The target is a DUF3471 domain-containing protein from Blastocatellia, and the sequence shown may be only one domain of it: MLVLSLTAFAQRRAIPPVSIEGTYDNLTVGRESGDLEGIRVILIDGGGGIYAIVQQAEGGVELPAPATTLVTVKGTDISFSVKFPGHDESQNFSGKVSASGLRLRSDGRQIFLKRKKC
The binder is a nanobody, a single antibody domain of 120 residues that reaches its target mostly through three loops, CDR1, CDR2 and CDR3: QVQLQESGGGLVQAGGSLRLSCAASGSIDRIHSVDWDRQAPGKQRELVATIISDGDTYYADSVKGRFTISRDNAKNTVYLQMNSLKPEDTAVYYCNADVRVDGRWGKSYWGQGTQVTVSS

Predicted structure:
């Protein structure tokens, strides 16, 4: 089966089994405050590339309005820059996607966001 | 402030085992996750394993089934048990703690690293 062999070959050597698209977060409810803490990143094919929909908890029980941006993708490495609503400056992110989640780095900080099922 | 101290690195033959330790001290009550990362000479630092405050664990595909991350809360120490070691596992291993400081973004603390060398 020539087509099957080429497909299987490409998957094993050229395309990693990990899909970039998905929902990733480290959201929890703060034990003392009761506020939502953490960040959510949704990576999705927007037709012209991969986009990130990013929501960062800011001290309440609900996530604020999302920031959306185009994502630079190189294999499983990603980077993007967003300006969150109500913030004066953009924040740069870089990260790596795996089967387990998304490792994000920004401003000398590094966090792990679980890949969400759905 | 959180301080992390790695230990347990060394020289080991392929097929052998090592256990790395990451002892945490300071203001550790807000640690949400601990990672083990590694960096081989001339390569970028890569994630090896993660343990989350709820006990969930995650592994890079290259180490899955061979490495186990665990936590001892009484000693405030995270371990990386590394079995069936390969020369490709040779690297400096770093632990990193994600600490919640406010409601939105973690603060990262890094250890100094411990060298693991796997001879063929």
């Amino acid at each position: 089966m020539l087509v099957l062999s080429l497909t299987a070959f490409a998957q094993r050597r050229a395309i990693p089994p990990v899909s970039i698209e998905g929902t990733y977060d480290n959201l929890t409810v703060g034990r003392e405050s009761g506020d939502l803490e953490g960040i959510r990143v949704i990576l999705i094919d927007g037709g012209g590339g991969i986009y990130a929909i990013v929501q960062q908890a800011e001290g309440g029980v609900e996530l604020p309005a999302p920031a959306t941006t185009l994502v630079t993708v190189k294999g499983t490495d990603i980077s993007f820059s967003v300006k969150f609503p109500g913030h004066d400056e953009s924040q740069n992110f870089s990260g790596k996607v795996s089967a387990s989640g998304l490792r994000l780095r920004s401003d000398g900080r590094q966090i792990f966001l679980k890949r969400k099922k759905c | 402030q959180v301080q992390l101290q790695e230990s347990g690195g060394g020289l080991v033959q392929a097929g052998g085992s090592l256990r790395l330790s990451c002892a945490a001290s300071g203001s550790i009550d807000r640690i949400h996750s601990v990672d083990w990362d590694r960096q081989a000479p001339g390569k970028q630092r890569e994630l090896v394993a993660t343990i989350i405050s709820d006990g969930d664990t995650y592994y890079a595909d290259s180490v899955k089934g061979r490495f186990t991350i665990s936590r001892d809360n009484a000693k405030n120490t995270v371990y990386l048990q590394m079995n069936s070691l390969k020369p490709e596992d040779t690297a400096v291993y770093y632990c990193n703690a994600d600490v919640r400081v406010d409601g939105r973004w973690g603060k990262s603390y890094w250890g100094q690293g411990t060298q693991v060398t796997v001879s063929s």

Residues in both chains are numbered sequentially along the sequences shown, not by an antibody scheme. Structures and outcomes alike are computed: each verdict comes from a model's prediction of the interface, not from a binding measurement.

The site on the target mixes strands and loops. It offers an acid, E37, several bases (R103, R109 and K114), two greasy side chains (I111 and F112), and polar groups around N26, T28, S100 and Q110. In the modelled starting complex, the binder's R30 and R100 form salt bridges with E37, and R100 also hydrogen-bonds to T28 and to the backbone of N26. The binder's D35 pairs with R103, while D54 and D56 pair with K114. In CDR3, W105 packs over a broad patch that includes I111, and S108 packs on R109 and hydrogen-bonds to the backbone of Q110. Each mutant below is compared with the parent sequence, meaning the best design so far.

The first mutant carries two CDR3 changes, R100->F and G103->Y, and its predicted affinity falls. In the parent sequence, R100 holds E37, T28 and the backbone of N26, while G103 pairs backbone to backbone with the target's G38. The model places neither new side chain reliably. Phenylalanine has no charge to offer E37, which probably hurts, but the two changes can't be separated. The parent sequence stays as it was.

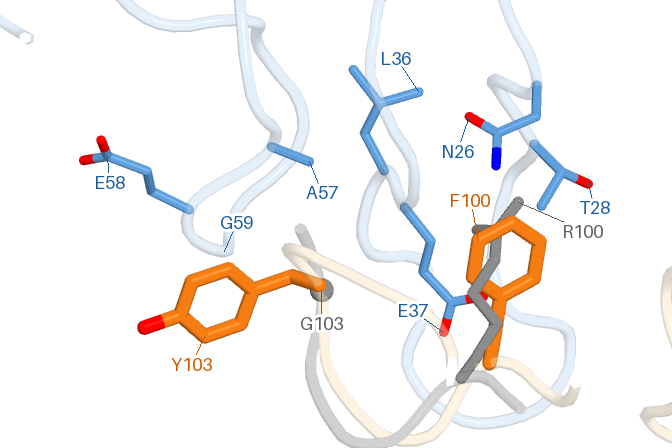
Close-up of R100->F and G103->Y near the target's N26, T28 and E37, with the old side chains in gray, the new ones in orange and the target's residues in blue. Throughout, dashed lines are the polar contacts of just the one model drawn; the text goes by what most predictions agree on, which may be fewer bonds.

Next comes R100->K alone, and predicted affinity rises by a large margin. Lysine keeps the positive charge, yet K100 settles into no lasting contact with the target. Instead the whole pose shifts. H32 in CDR1 now packs on N26, hydrogen-bonds to its backbone and also hydrogen-bonds to E37. In exchange, D35 loses its salt bridge with R103, T50 its packing on F112, and I52 its packing on K114. The new H32 contacts may account for part of the gain, though the contacts don't fully explain its size. K100 is carried forward into the parent sequence.

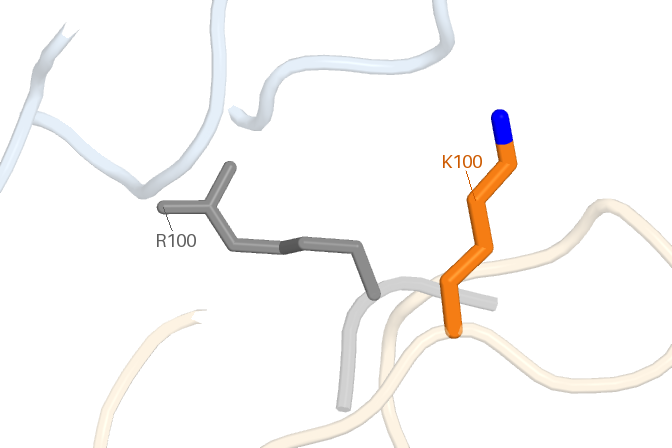
Close-up of R100->K, with the old binder laid onto the new pose and no target residue near enough to be drawn.

S108->L, near the end of CDR3, is computed to be strongly unfavorable. S108 packs on the target's R109 and hydrogen-bonds to the backbone of Q110. Leucine keeps the packing but loses the hydrogen bond, and D54 in CDR2 also loses one to T28. The likely reason is polarity: leucine's side chain cannot hydrogen-bond. Serine stays.

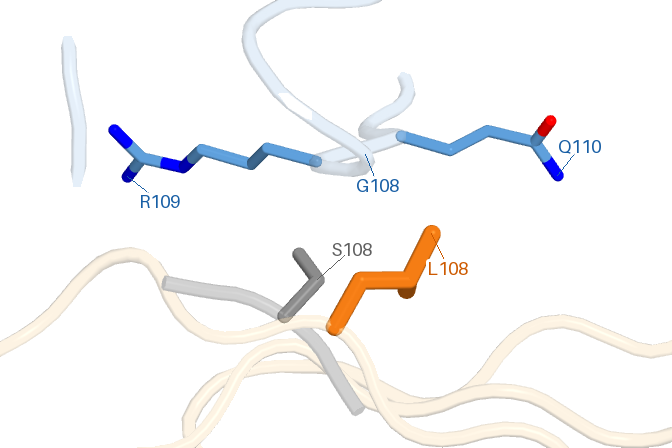
Close-up of S108->L beside the target's G108, R109 and Q110.

The next mutant pairs D35->E in CDR1 with D98->N in CDR3, and predicted affinity drops steeply. In the parent sequence D35 now makes only marginal contact around R103 and F112, whereas D98 forms a salt bridge with R109 and packs on I111. Neither replacement is placed with confidence. Asparagine has no charge to pair with R109, a plausible part of the loss, but the pair can't be untangled here. Both changes are dropped.

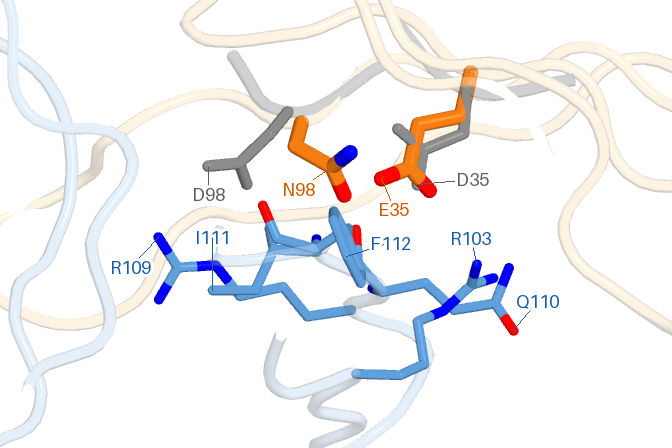
Close-up of D35->E and D98->N, laid onto the earlier design's pose, near the target's R103, R109 and I111.

With S33->I in CDR1 and S53->T in CDR2, the mutant is again computed to be far less favorable. S33 only grazes N26 and I111, while S53 hydrogen-bonds to E37. The model is unsure where either new side chain sits. Threonine keeps a hydroxyl, so lost polarity is not an obvious culprit at 53; both replacements are bulkier, and crowding is one possible reason. The parent sequence is unchanged.

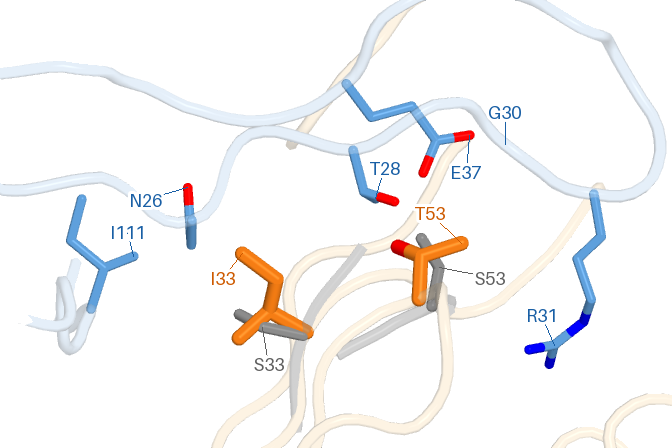
Close-up of S33->I and S53->T, laid onto the earlier design's pose, near the target's N26, E37 and I111.

D35->N combined with T57->S, in CDR1 and CDR2, lowers predicted affinity, though less severely. N35 still makes only slight contact, now limited to R103 and Q110. T57 hydrogen-bonds to K114 through its own backbone, and that contact disappears with serine as the pose shifts. T50 regains packing on F112, but S108 loses its hydrogen bond to the backbone of Q110. Those two lost hydrogen bonds may explain the drop, without showing which change causes it. Neither is kept.

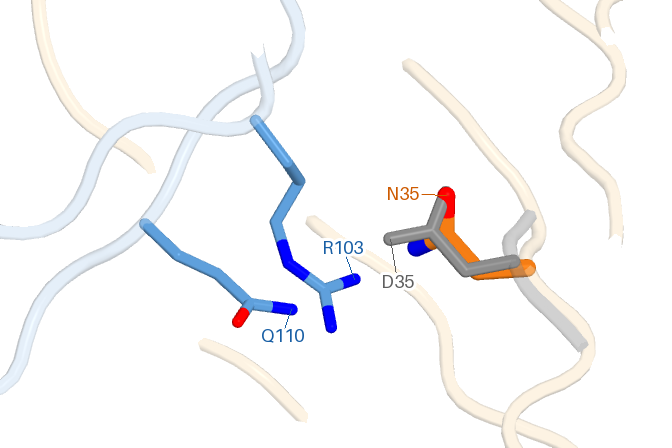
Close-up of D35->N near the target's R103 and Q110, with the old binder laid onto the new pose.

Another pair, S53->A in CDR2 and S108->R in CDR3, sends predicted affinity down sharply. Alanine has no hydroxyl to replace the S53 hydrogen bond to E37. Arginine takes the place of a serine that packs on R109 and bonds to the backbone of Q110, and the model gives neither newcomer a dependable position. Putting a positive charge next to R109 invites repulsion, a reasonable suspect, but blame can't be divided. The parent sequence stands.

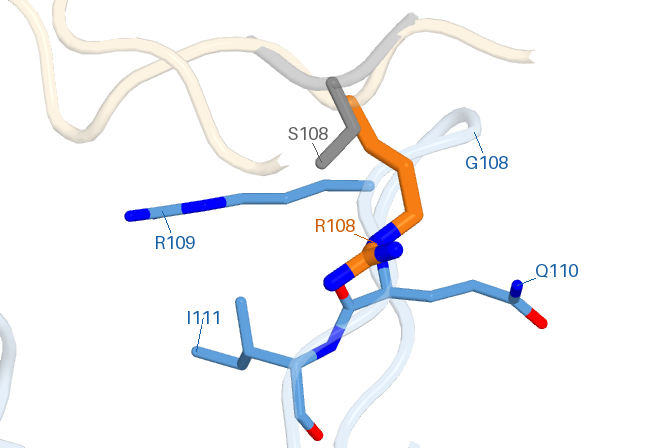
Close-up of S108->R, laid onto the earlier design's pose, near the target's R109, Q110 and I111.

D98->L, tested alone, is computed to be highly unfavorable. The aspartate it replaces makes a salt bridge with R109 and packs on I111. Leucine could in principle suit I111, but it cannot pair with R109, and its placement is uncertain. The lost charge is the simplest explanation. D98 remains.

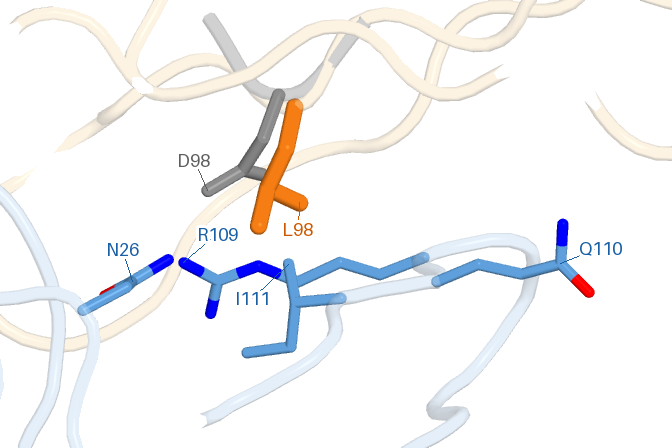
Close-up of D98->L, laid onto the earlier design's pose, near the target's N26, R109 and I111.

For S108->N, predicted affinity is essentially unchanged. N108 still packs on R109, adds packing on Q110 and keeps the hydrogen bond to Q110's backbone. Elsewhere contacts trade places: S53 switches its hydrogen bond from E37 to T28, H32 loses its bond to E37, and D54 loses its bond to T28. Asparagine is polar like serine, which probably lets it fill the same role. With no clear gain, the parent sequence keeps S108.

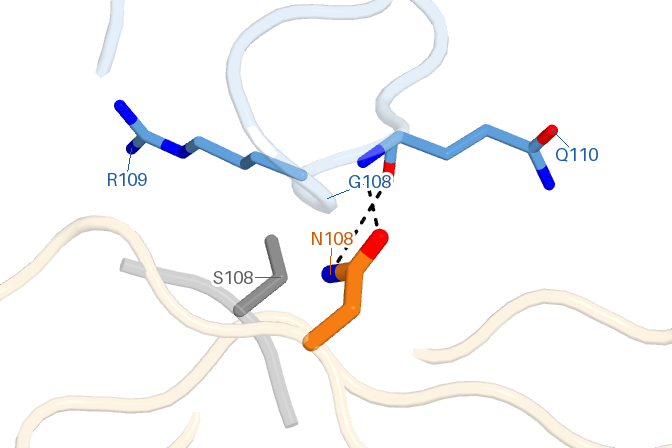
Close-up of S108->N beside the target's G108, R109 and Q110.

N96->G, at the start of CDR3, causes a large fall in predicted affinity. N96 makes only a light contact with Q110, and glycine, having no side chain, can't replace it; the model doesn't place G96 securely either. So small a lost contact doesn't explain so large a fall. Asparagine is retained.

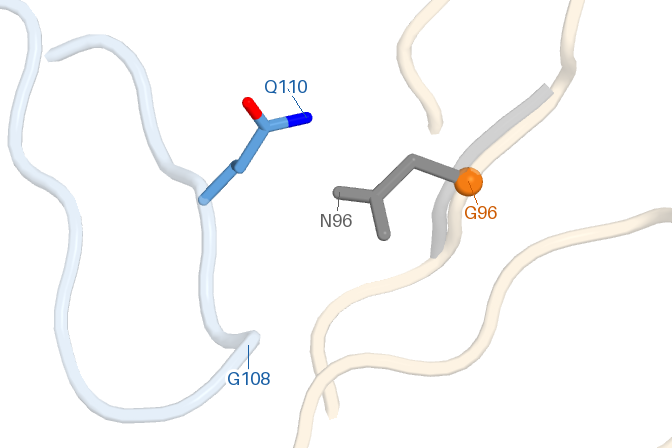
Close-up of N96->G, laid onto the earlier design's pose, near the target's G108 and Q110.

Now D35->A in CDR1 is joined by N96->Y in CDR3, and predicted affinity rises. A35 makes no lasting contact, so little is lost from a residue that was marginal already. Y96 both packs on Q110 and hydrogen-bonds to it, where N96 only brushed past. Tyrosine's ring and hydroxyl suit that double role, but this mutant alone can't say which change brings the gain. Both are carried forward, so the parent sequence now has A35, Y96 and K100.

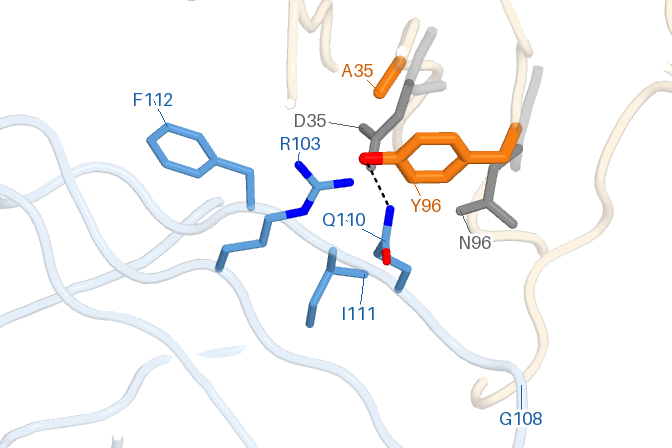
Close-up of D35->A and N96->Y near the target's R103, Q110 and F112.

G106->A adds a single methyl group in CDR3, and predicted affinity falls far. Residue 106 only skims R109 before and after, but the surroundings rearrange. D37, a framework residue, and Y96 both lose hydrogen bonds to Q110, while Y58 gains one to S100 and K100 gains a salt bridge with E37. Perhaps there is no room for even this small addition. Glycine stays.

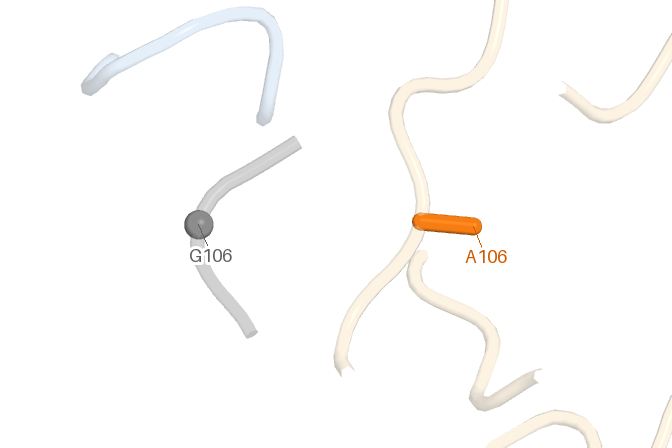
Close-up of G106->A, with the old binder laid onto the new pose and no target residue near enough to be drawn.

Y58->F in CDR2 and S108->R in CDR3 together are computed to be very unfavorable. Y58 packs on S100 and F112; phenylalanine keeps the ring but drops the hydroxyl. S108 again gives up its place on R109 and Q110 to an arginine, and neither new residue is confidently positioned. Like charges at R108 and R109 remain a plausible problem, while the part played by F58 is unknown. The parent sequence holds.

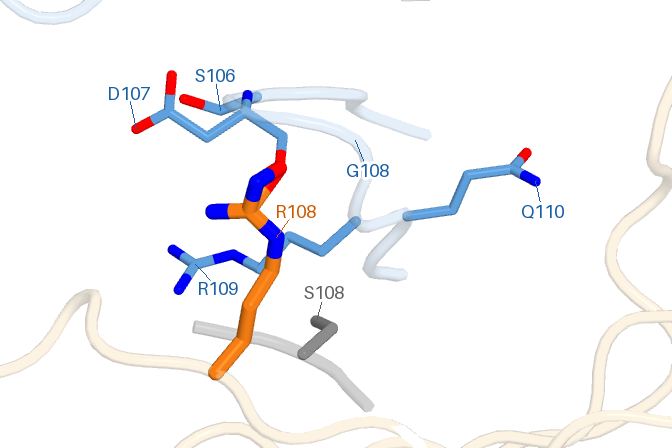
Close-up of S108->R near the target's D107, R109 and Q110.

Y96->N restores the original asparagine while leaving A35 in place, and predicted affinity barely moves. N96 now packs on Q110 and hydrogen-bonds to the backbones of G108 and Q110. D37 loses its salt bridge with R103 but packs on Q110, as does L47. D98 stops packing on I111, and S108 moves its hydrogen bond from Q110's backbone to G108's. This mutant amounts to the previous parent sequence plus D35->A alone, so most of the earlier gain seems to come from A35, not Y96. Y96 stays, as neither residue is clearly ahead.

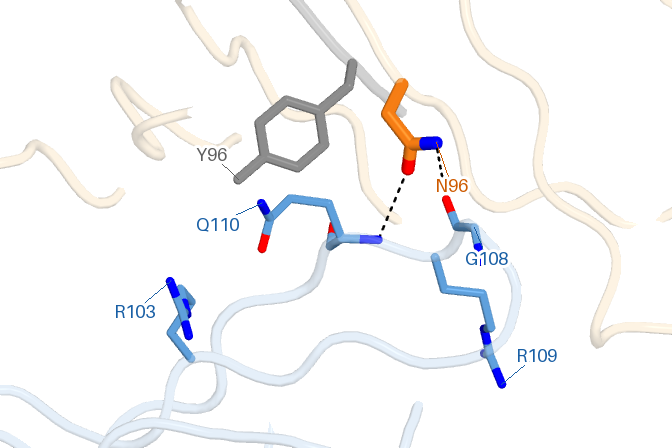
Close-up of Y96->N near the target's R103, G108 and Q110.

S53->R in CDR2 with Y96->F in CDR3 brings a large drop in predicted affinity. R53 looks well connected: it bonds to T28 and to the backbone of D35 on the target, and forms a salt bridge with E37. F96 still packs on Q110 but, lacking a hydroxyl, loses the hydrogen bond, and D37 loses its own bond to Q110. Those losses may matter, yet the contacts don't settle why the new salt bridge fails to compensate. Both changes are set aside.

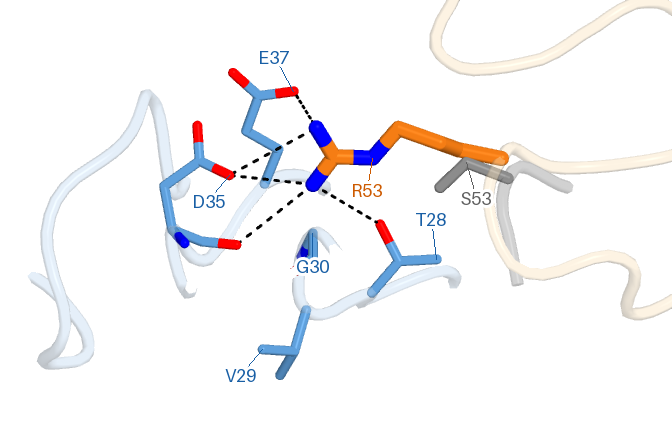
Close-up of S53->R near the target's T28, D35 and E37.

I52->T and T57->I, both in CDR2, together make a mutant computed to be far less favorable. I52 packs on N26 and T28, and T57 hydrogen-bonds to K114 through its backbone. The model is confident of neither replacement. Threonine offers less greasy surface than isoleucine for packing, a possible factor, but the changes arrive together. The parent sequence is kept.

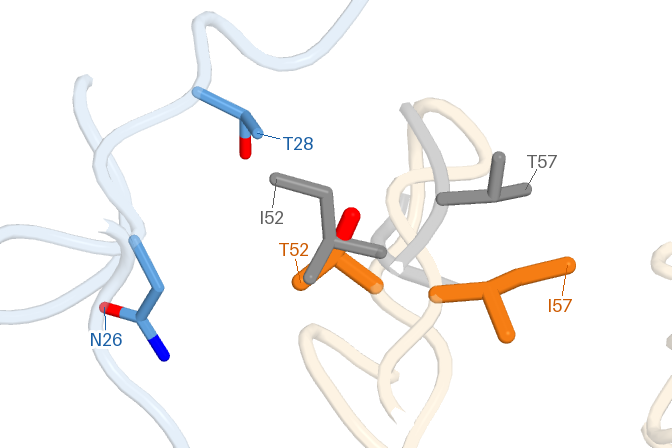
Close-up of I52->T and T57->I near the target's N26 and T28.

The best design overall is therefore the starting nanobody with D35->A, N96->Y and R100->K: QVQLQESGGGLVQAGGSLRLSCAASGSIDRIHSVAWDRQAPGKQRELVATIISDGDTYYADSVKGRFTISRDNAKNTVYLQMNSLKPEDTAVYYCYADVKVDGRWGKSYWGQGTQVTVSS

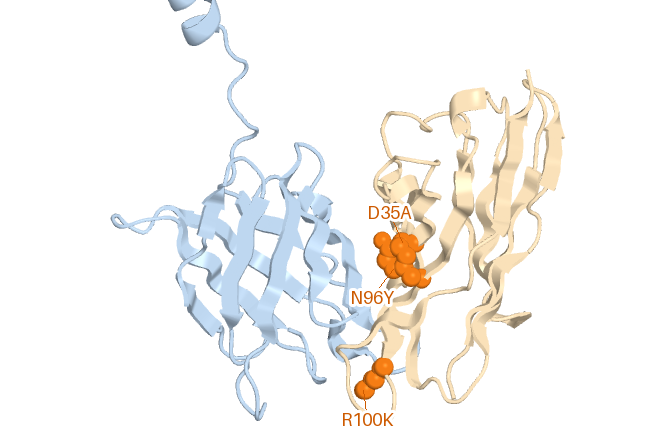
The whole final complex, with the target in pale blue, the binder in pale orange and the changed side chains A35, Y96 and K100 as orange spheres.

Its predicted affinity is far above the start's, though the model is only moderately confident in the interface, and whether it really binds is unknown.

What does this target seem to want? The clearest lessons are in CDR3. At 108, facing R109 and Q110, the predictions favor a small polar side chain: serine and asparagine score alike, leucine is much worse, and arginine appears in two poor pairs. At 98, they favor an acid to pair with R109; leucine fails alone, and asparagine fails in a pair. Position 106 is best left as glycine. At 96, asparagine and tyrosine both serve beside Q110, while glycine does not. At 100, lysine is strongly preferred to arginine, for reasons the contacts only partly show.

In CDR1, small and uncharged alanine suits position 35; glutamate and asparagine did worse, but only alongside other changes. In CDR2, the safer course is to keep S53, I52, T57 and Y58, since every mutant altering them lost ground, always in pairs that leave the blame shared.

Other contacts in the final model were never varied, so their importance is only inferred: R30 and H32 meeting E37, D37 pairing with R103, D56 pairing with K114, and L47 and T50 packing on F112. Overall, the predictions favor acids facing the target's bases and compact polar groups near Q110. They advise against extra bulk at 106 or a positive charge beside R109, and they warn that a new salt bridge, like the one R53 makes, doesn't guarantee a better design.